Mutating a minibinder against a Weissella polyketide cyclase family protein

The surface this 90-residue minibinder covers is an isoleucine-rich helical stretch, bordered by loops carrying lysine and arginine. It belongs to a Weissella protein of the polyketide cyclase / dehydrase and lipid transport family. Every structure and outcome here is computed, not measured in an assay.

Target sequence: MGPELFTNKIEISASEVTISEVLLNLKNILMWDREITDMRELDEKRFMVLRNRKSLNTREFISVMQINNQINYVSTRGKVEYVVIWTMDKIDYGRTRLTQTLHLKKKNKWVPISQIIRPIVQAAFVKNLRALKQFCEMEHVGQ

Starting binder: SDDDEEDEALEQEAEEQLKKLAKEYKDLGKKKFNLSKDDVKEIKKLLVALYKATKNGDDSAEEHAEKLEAYIKKYKFDSMMQLVAYVYSQ

In silico complex, binder last:
Amino acid sequence: MGPELFTNKIEISASEVTISEVLLNLKNILMWDREITDMRELDEKRFMVLRNRKSLNTREFISVMQINNQINYVSTRGKVEYVVIWTMDKIDYGRTRLTQTLHLKKKNKWVPISQIIRPIVQAAFVKNLRALKQFCEMEHVGQ
Amino acid sequence: SDDDEEDEALEQEAEEQLKKLAKEYKDLGKKKFNLSKDDVKEIKKLLVALYKATKNGDDSAEEHAEKLEAYIKKYKFDSMMQLVAYVYSQ
């Protein structure tokens, strides 16, 4: 796993279980990642994702795995391959701090310039994180 | 026009971010390299163009990155951040 590019944090008025269920079901990404134009299931844990033309990764494969209290999104086959590590800390009843940490894969040709593009990539992920918060707080998953 | 204002704003954003990065990595830029003044000017243009193309999703971003990597290889820089720190210290 390559270097960390950035870490973002957000407080969500939802339980860790609710947030985990949202993240573990990759189909939900359509509800909170505004750049995605289409998704196609390759198997239960891996999707091909198409994004709008202004996205750095206009096409990528996203898969999910869970390791204890950590959820990993793994992106492959795009211009920039990365891993997003999701961790959660309970603040109090029904309130969770979600931490999003992005690591680049070492063998991507974009790694040498990654610090130059970091502000651009981080801003896009913050927008998605805010949309994820809104989705989780509507409790659509729990119904 | 709106396009000219957006491009000028993006160029200013790129310059601000590149200067911040150069300051953050300033110690890397203290080494001496045999770059001409013309090379320094071209590298700064490529860095700004890379940032702007990346933000716009423009395929030219890859071309700019390749040209920058060529400078790194030719002049024996250790990293892209060393190149950035050096050219903005000149």
């Amino acid at each position: 796993m390559g270097p960390e590019l950035f870490t973002n944090k957000i407080e969500i008025s939802a339980s860790e279980v609710t947030i985990s269920e949202v993240l573990l079901n990759l189909k939900n990404i359509l509800m909170w990642d505004r750049e995605i134009t289409d998704m196609r299931e390759l198997d239960e844990k891996r999707f091909m994702v198409l994004r709008n033309r202004k996205s750095l990764n206009t096409r990528e494969f996203i898969s999910v795995m869970q390791i204890n209290n950590q959820i990993n999104y793994v992106s492959t086959r795009g211009k920039v391959e990365y891993v997003v590590i999701w961790t959660m800390d309970k603040i109090d009843y029904g309130r969770t701090r979600l931490t999003q940490t992005l690591h680049l894969k070492k063998k991507n040709k974009w790694v040498p310039i990654s610090q130059i593009i970091r502000p651009i990539v981080q801003a896009a992920f913050v927008k998605n994180l805010r949309a994820l918060k809104q989705f989780c707080e509507m409790e659509h998953v729990g119904q | 026009s709106d396009d000219d204002e957006e491009d000028e704003a993006l160029e200013q954003e790129a310059e601000e971010q590149l200067k911040k990065l150069a300051k953050e990595y300033k110690d890397l830029g203290k080494k001496k390299f045999n770059l001409s003044k013309d090379d320094v000017k071209e590298i700064k243009k490529l860095l700004v163009a890379l940032y702007k193309a990346t933000k716009n999703g423009d395929d030219s971003a890859e071309e700019h990155a390749e040209k920058l990597e060529a400078y790194i290889k030719k002049y024996k820089f250790d990293s892209m951040m060393q190149l950035v720190a050096y050219v903005y210290s000149q």

Each candidate is made by mutating the parent sequence, meaning the best binder so far.

The first candidate changes glutamine 17 to leucine in helix 1, where the glutamine rests against target Pro119. In terms of predicted binding, this is a large step backward. The model cannot place the binder with confidence, so no contacts explain the loss, though the site may prefer a side chain with a polar tip.

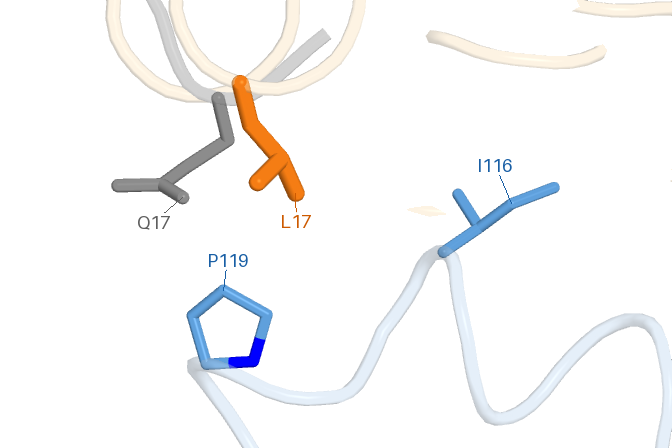
Glutamine 17 to leucine, with the old side chain in gray, the new one in orange, and target Ile116 and Pro119 in blue. Dashes in these pictures mark polar contacts in a single prediction; the description keeps to bonds found in a majority of the models.

Next comes methionine 81 to valine in helix 4, where the methionine touches target Gln115. Placed in the parent sequence, it shifts predicted binding favorably and is carried forward. Val81 still touches that glutamine, while binder Glu69 and Met80 lose their packing against target Pro112. These contacts do not explain the gain.

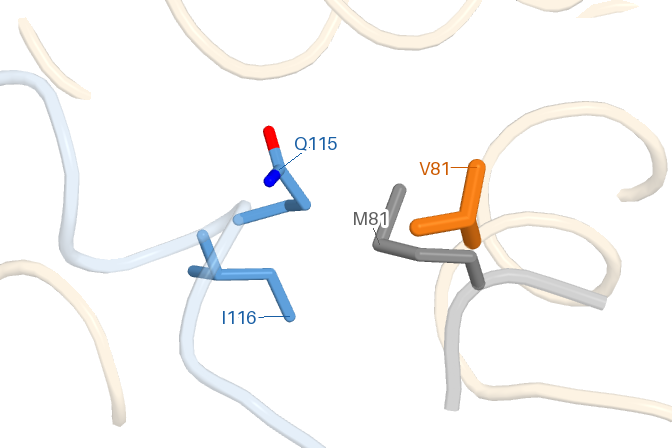
Methionine 81 to valine, beside target Gln115 and Ile116.

The third candidate combines tyrosine 25 to histidine, leucine 50 to glutamate and tyrosine 51 to glutamate. Tyr25 in helix 1 grazes target Gln115; in helix 2, Leu50 lies against target Ile113 and Ile116, and Tyr51 against Ile120. This variant's predicted grip is far looser, with no reliable bound arrangement. Burying two charges against isoleucines is the likely cost, although the mutations are not tested separately.

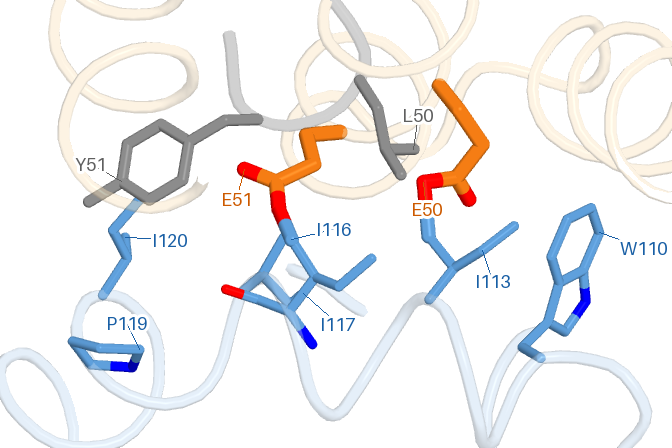
Tyrosine 51 and leucine 50, each to glutamate, with target Ile113, Ile116, Ile117 and Ile120.

Glutamate 62 to tyrosine replaces a helix 3 residue that forms a salt bridge with target Lys109. Once it is made, the modelled interaction is undermined. Tyr62 leans on target Lys109 and Trp110, but this packing apparently does not repay the lost charge pair.

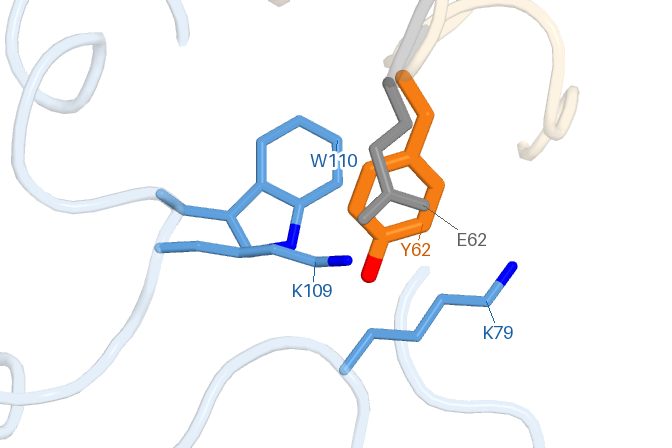
Glutamate 62 to tyrosine, near target Lys79, Lys109 and Trp110.

Now take asparagine 56 to glutamine in helix 2, with glutamate 62 to aspartate and glutamate 69 to lysine in helix 3. Asn56 brushes target Arg53 and Lys54, Glu62 pairs with target Lys109, and Glu69 just reaches target Pro112. Per the model, binding moves sharply downward, and the binder's placement becomes uncertain. A shorter acid and a new positive charge near the target's lysine could both contribute.

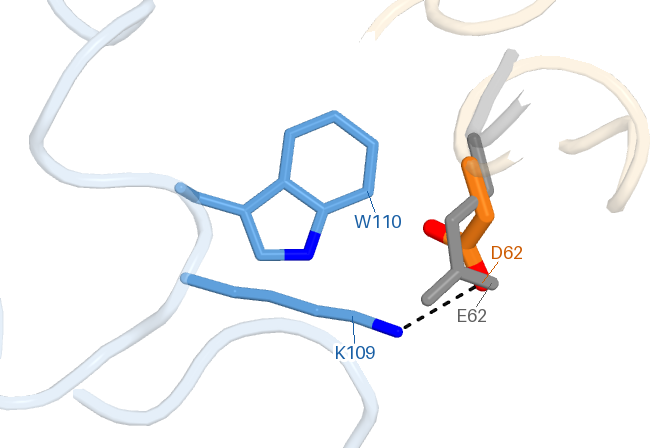
Glutamate 62 to aspartate, beside target Lys109 and Trp110.

Glutamine 17 to tyrosine returns to the helix 1 residue resting on target Pro119. For predicted binding, this is an improvement, and it enters the parent sequence. Tyr17 hydrogen bonds to the backbone of target Gln115 and lies across Gln115, Ile116 and Pro119. Binder Leu18 takes over from Leu21 and Val84 against target Ile116, and Glu69 regains target Pro112. Tyrosine probably suits the site because it offers both a broad ring and a hydroxyl, which leucine lacks.

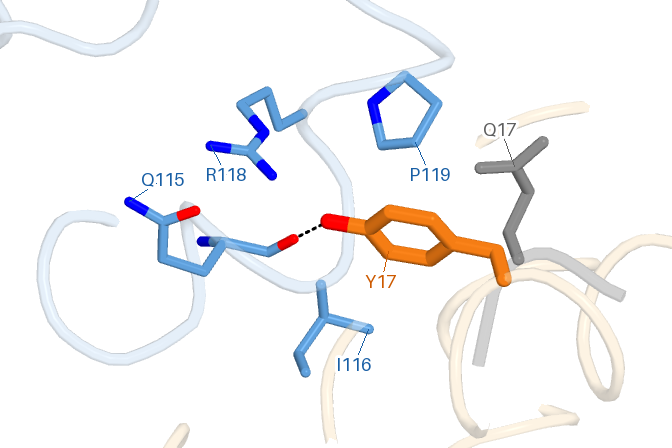
Glutamine 17 to tyrosine, with target Gln115, Ile116, Arg118 and Pro119.

Three helix 3 mutations follow: alanine 61 to glutamate, glutamate 66 to aspartate and glutamate 69 to leucine. Ala61 skims target Trp110, Glu66 has no lasting contact, and Glu69 touches target Pro112. Together they shift computed binding favorably, and all are kept.

Glu61 now pairs with target Lys79, replacing binder Asp59 in that role, and meets target Trp110. Asp66 forms a salt bridge with target Lys109, and Leu69 covers target Lys109, Pro112 and Ile113. Binder Gly57 also gains a backbone hydrogen bond to target Arg53, and Ala65 reaches target Trp110. Better charge matching and nonpolar coverage plausibly share the credit.

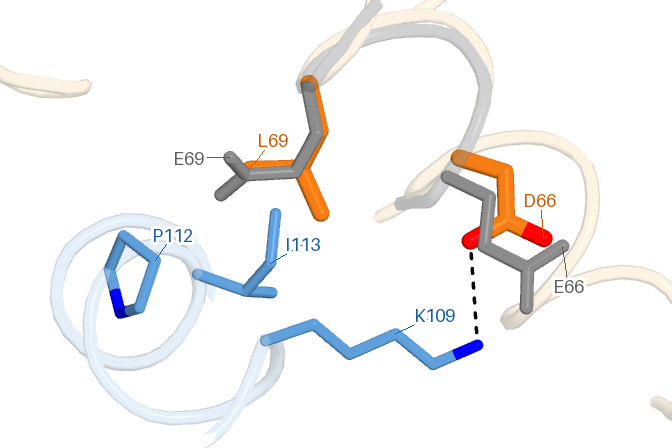
Glutamate 69 to leucine and glutamate 66 to aspartate, with target Lys109, Pro112 and Ile113.

Leucine 35 to valine alters a loop residue with no regular target partner. The variant's predicted grip is about as tight as before, so the parent sequence stays. Binder Met80 picks up target Pro112, but Val35 remains outside the interface, which probably explains the indifference.

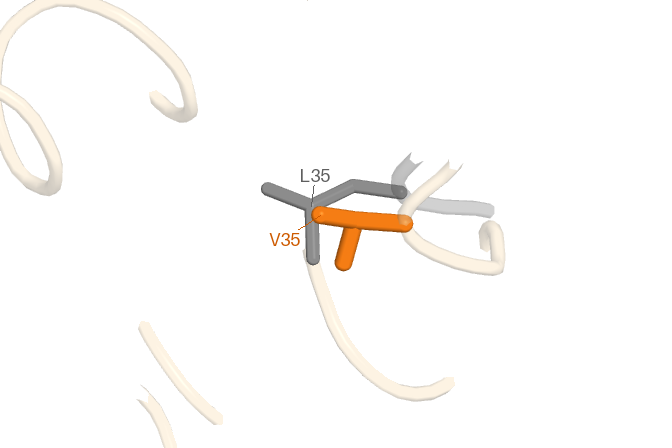
Leucine 35 to valine, with no target residue close enough to draw.

Valine 81 to methionine restores the original residue where valine touches target Gln115. With this made, the computed interaction is essentially preserved, and the parent sequence keeps valine. Met81 reaches target Gln115 and Ile116, while binder Gly57 loses its hydrogen bond. Valine's earlier advantage seems to depend on the surrounding sequence.

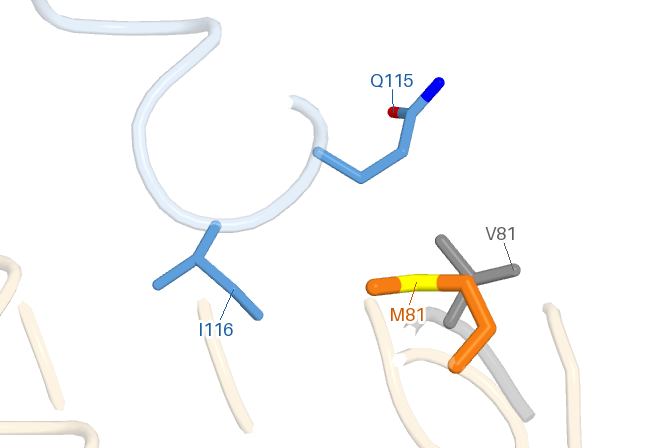
Valine 81 to methionine, beside target Gln115 and Ile116.

Another candidate carries threonine 54 to glycine, aspartate 58 to alanine and aspartate 66 to tryptophan. Thr54 in helix 2 sits against target Ile117 and Ile120, loop residue Asp58 has no stable contact, and Asp66 pairs with target Lys109. Modelled binding falls steeply. Gly54 hardly reaches the target, Ala58 stays clear, and Trp66 touches the lysine without a salt bridge. Binder Gly57, Glu61 and Glu62 each lose a contact too. Lost packing, lost charge pairing and glycine's tendency to loosen helices may all matter.

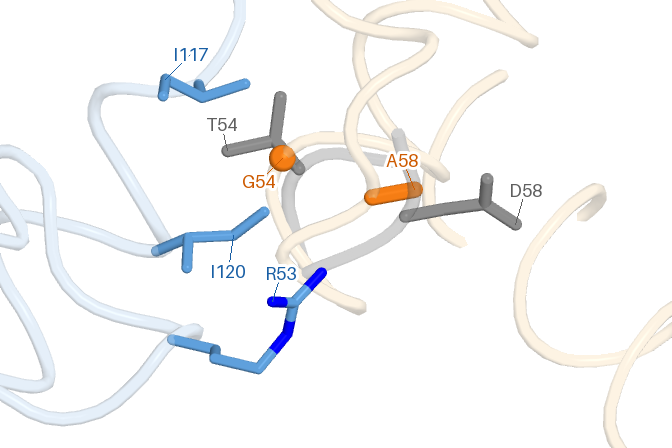
Threonine 54 to glycine and aspartate 58 to alanine, with target Arg53, Ile117 and Ile120.

Leucine 50 to alanine, alanine 65 to leucine and methionine 80 to arginine span helices 2, 3 and 4. All three old residues touch target Ile113; Leu50 and Met80 also meet target Ile116, and Ala65 meets target Trp110. In predicted binding, this is a major step backward, leaving no dependable complex. A cavity, crowding and a buried charge around the same isoleucine are all possible causes.

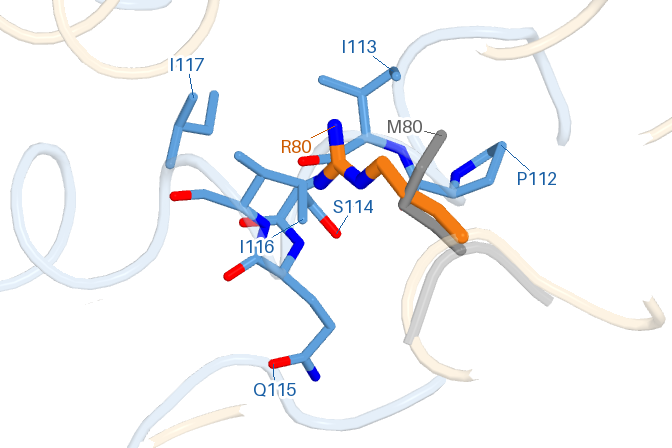
Methionine 80 to arginine, laid onto the parent's pose, with target Pro112, Ile113, Gln115 and Ile116.

Next are leucine 18 to isoleucine, tyrosine 51 to aspartate and aspartate 58 to serine. Leu18 in helix 1 contacts target Ile116, Tyr51 contacts target Ile120, and Asp58 has no consistent partner. In the parent sequence, they shift predicted binding very unfavorably, and no trustworthy placement emerges. This is the second acid tried at position 51, suggesting that it needs a nonpolar face, though neither candidate isolates it.

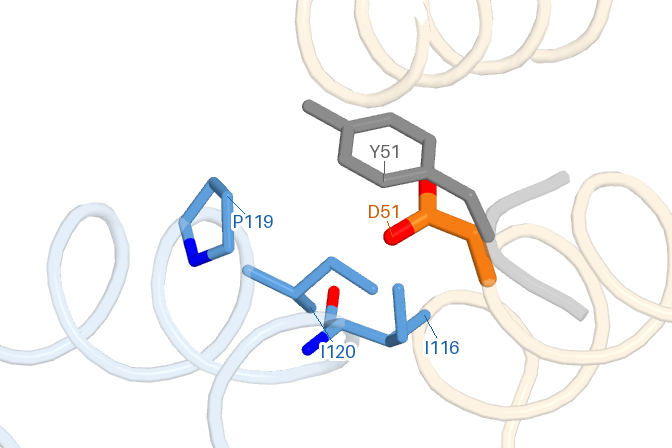
Tyrosine 51 to aspartate, near target Ile116, Pro119 and Ile120.

Glycine 57 to phenylalanine in a loop comes with valine 81 to leucine and valine 84 to phenylalanine in helix 4. Gly57 makes the backbone hydrogen bond to target Arg53, Val81 touches target Gln115, and Val84 grazes target Ile116. The expected grip is much looser. Phe57 lies on target Lys54, Ser55 and Leu56 but loses the hydrogen bond, Leu81 keeps the glutamine contact, and Phe84 finds no steady partner. Binder Ala65 and Leu69 both leave target Ile113, so the added bulk may unseat helix 3.

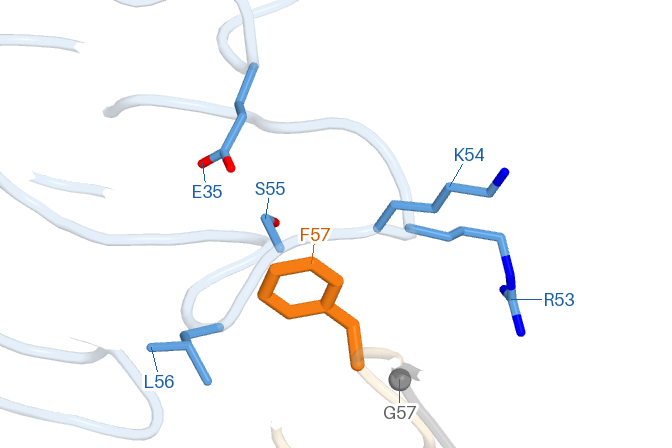
Glycine 57 to phenylalanine, with target Arg53, Lys54, Ser55 and Leu56.

Now consider threonine 54 to arginine, serine 60 to aspartate and valine 81 to methionine. Thr54 rests on target Ile117 and Ile120, Ser60 in helix 3 has no lasting contact, and Val81 meets target Gln115. Once these are made, the predicted interaction is strengthened, giving a new parent sequence.

Binder Arg54 keeps both isoleucine contacts, adds target Leu56, and hydrogen bonds to the backbone of target Lys54 and Ser55, despite the like charge of target Lys79 nearby. Asp60 makes no steady contact, and Met81, still on the glutamine, is about neutral alone. Arginine is therefore the likeliest contributor, its long stem covering nonpolar surface while its tip reaches the loop, but it is never tested by itself.

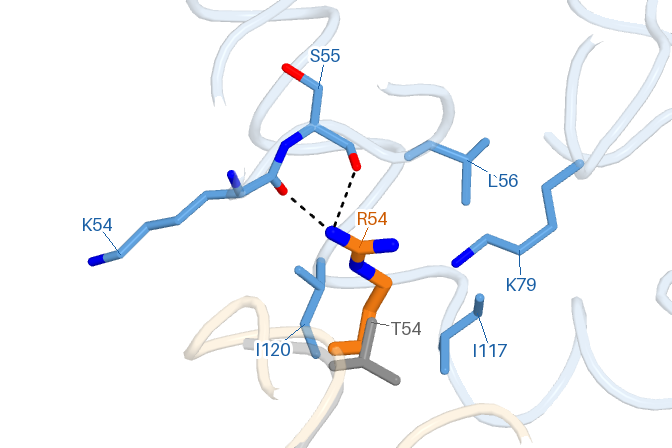
Threonine 54 to arginine, with target Lys54, Ser55, Leu56, Lys79, Ile117 and Ile120.

The following candidate has leucine 21 to serine, glutamate 62 to aspartate and valine 84 to alanine. Leu21 in helix 1 skims target Gln115, Ile116 and Arg118, Glu62 pairs with target Lys109 and touches Trp110, and Val84 brushes target Ile116. Per the model, binding moves downward. Ser21 loses contact, Ala84 stays marginal, and Asp62 keeps the tryptophan but switches its salt bridge to target Lys79. The shorter acid may reach its old partner poorly, though trimming two nonpolar residues could also hurt.

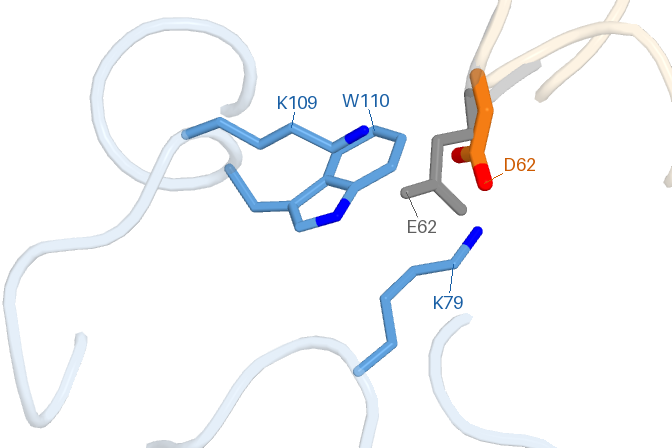
Glutamate 62 to aspartate, with target Lys79, Lys109 and Trp110.

Then come tyrosine 17 to tryptophan, leucine 47 to tyrosine and arginine 54 to leucine. Tyr17 bonds to the backbone of target Gln115, Leu47 in helix 2 touches target Ile116, and Arg54 spans the target's loop and isoleucines. For computed binding, this is a large setback. Trp17 and Tyr47 both hydrogen bond to the backbone of target Ile116, while binder Leu50 loses that residue. Leu54 holds target Ile117 and Ile120 but releases the loop. Both the missing loop bonds and crowding by larger rings could be responsible.

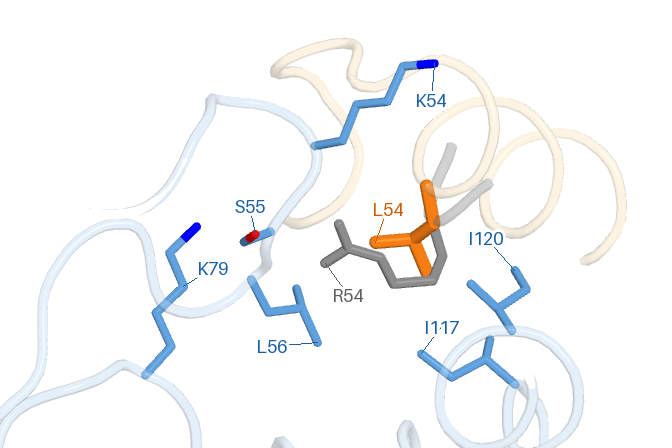
Arginine 54 to leucine, with target Lys54, Ser55, Leu56, Ile117 and Ile120.

Leucine 18 to arginine is combined with lysine 55 to threonine and glutamate 61 to aspartate. Leu18 meets target Ile116, Lys55 in helix 2 lies along target Ile120, and Glu61 engages target Lys79 and Trp110. The set shifts modelled binding strongly for the worse. Arg18 loses contact, Thr55 only brushes the target, and Asp61 keeps the salt bridge without the tryptophan. Binder Leu47 and Leu50 also leave target Ile116. The lost packing probably outweighs gains such as a salt bridge from binder Glu6 to target Lys127.

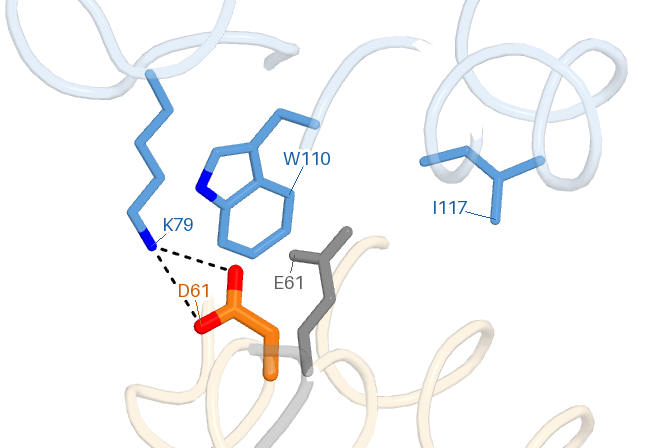
Glutamate 61 to aspartate, near target Lys79, Trp110 and Ile117.

Lysine 55 to arginine changes only the residue lying along target Ile120. The predicted grip is not appreciably tighter or looser, and lysine stays. Arg55 makes the same contact, presumably because either long stem can cover the isoleucine.

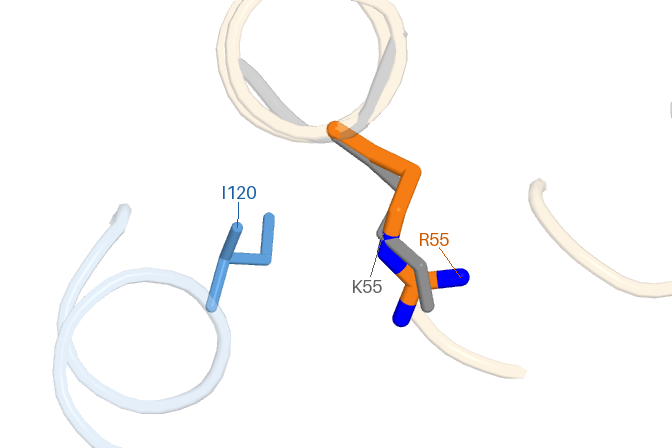
Lysine 55 to arginine, beside target Ile120.

The best design overall is the fourteenth candidate: SDDDEEDEALEQEAEEYLKKLAKEYKDLGKKKFNLSKDDVKEIKKLLVALYKARKNGDDDEEEHADKLLAYIKKYKFDSMMQLVAYVYSQ

It differs from the start by Tyr17, Arg54, Asp60, Glu61, Asp66 and Leu69, with position 81 back to methionine. Its interface is confidently modelled, and its predicted binding is far better than the starting binder's.

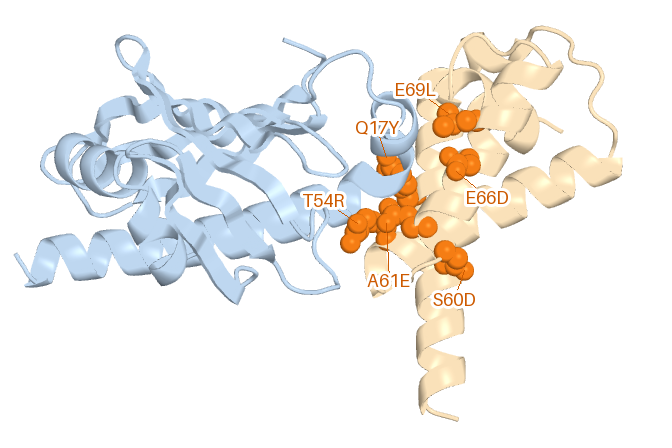
The final complex, with the target in pale blue, the binder in pale orange and side chains that differ from the start as orange spheres.

The predictions favor a binder that covers the target's isoleucines and prolines with nonpolar surface, supplied here by Leu18, Leu47, Leu50, Tyr51, Ala65, Leu69, Met80 and a long stem at position 55. At the edges, they favor side chains that both pack and hydrogen bond to target backbone, as Tyr17 and Arg54 do, with Gly57 bonding to the target's loop. Helix 3 does best with acids facing lysines: Glu61 toward target Lys79, and Glu62 and Asp66 toward target Lys109. Single mutations support Tyr17 and Glu62, while most other preferences are inferred from combinations.

The same predictions argue against charges at binder positions 18, 50, 51 and 80, bulk at 57 or 65, and shorter acids at 61 or 62. They also discourage giving up a salt bridge or backbone hydrogen bond in exchange for packing alone.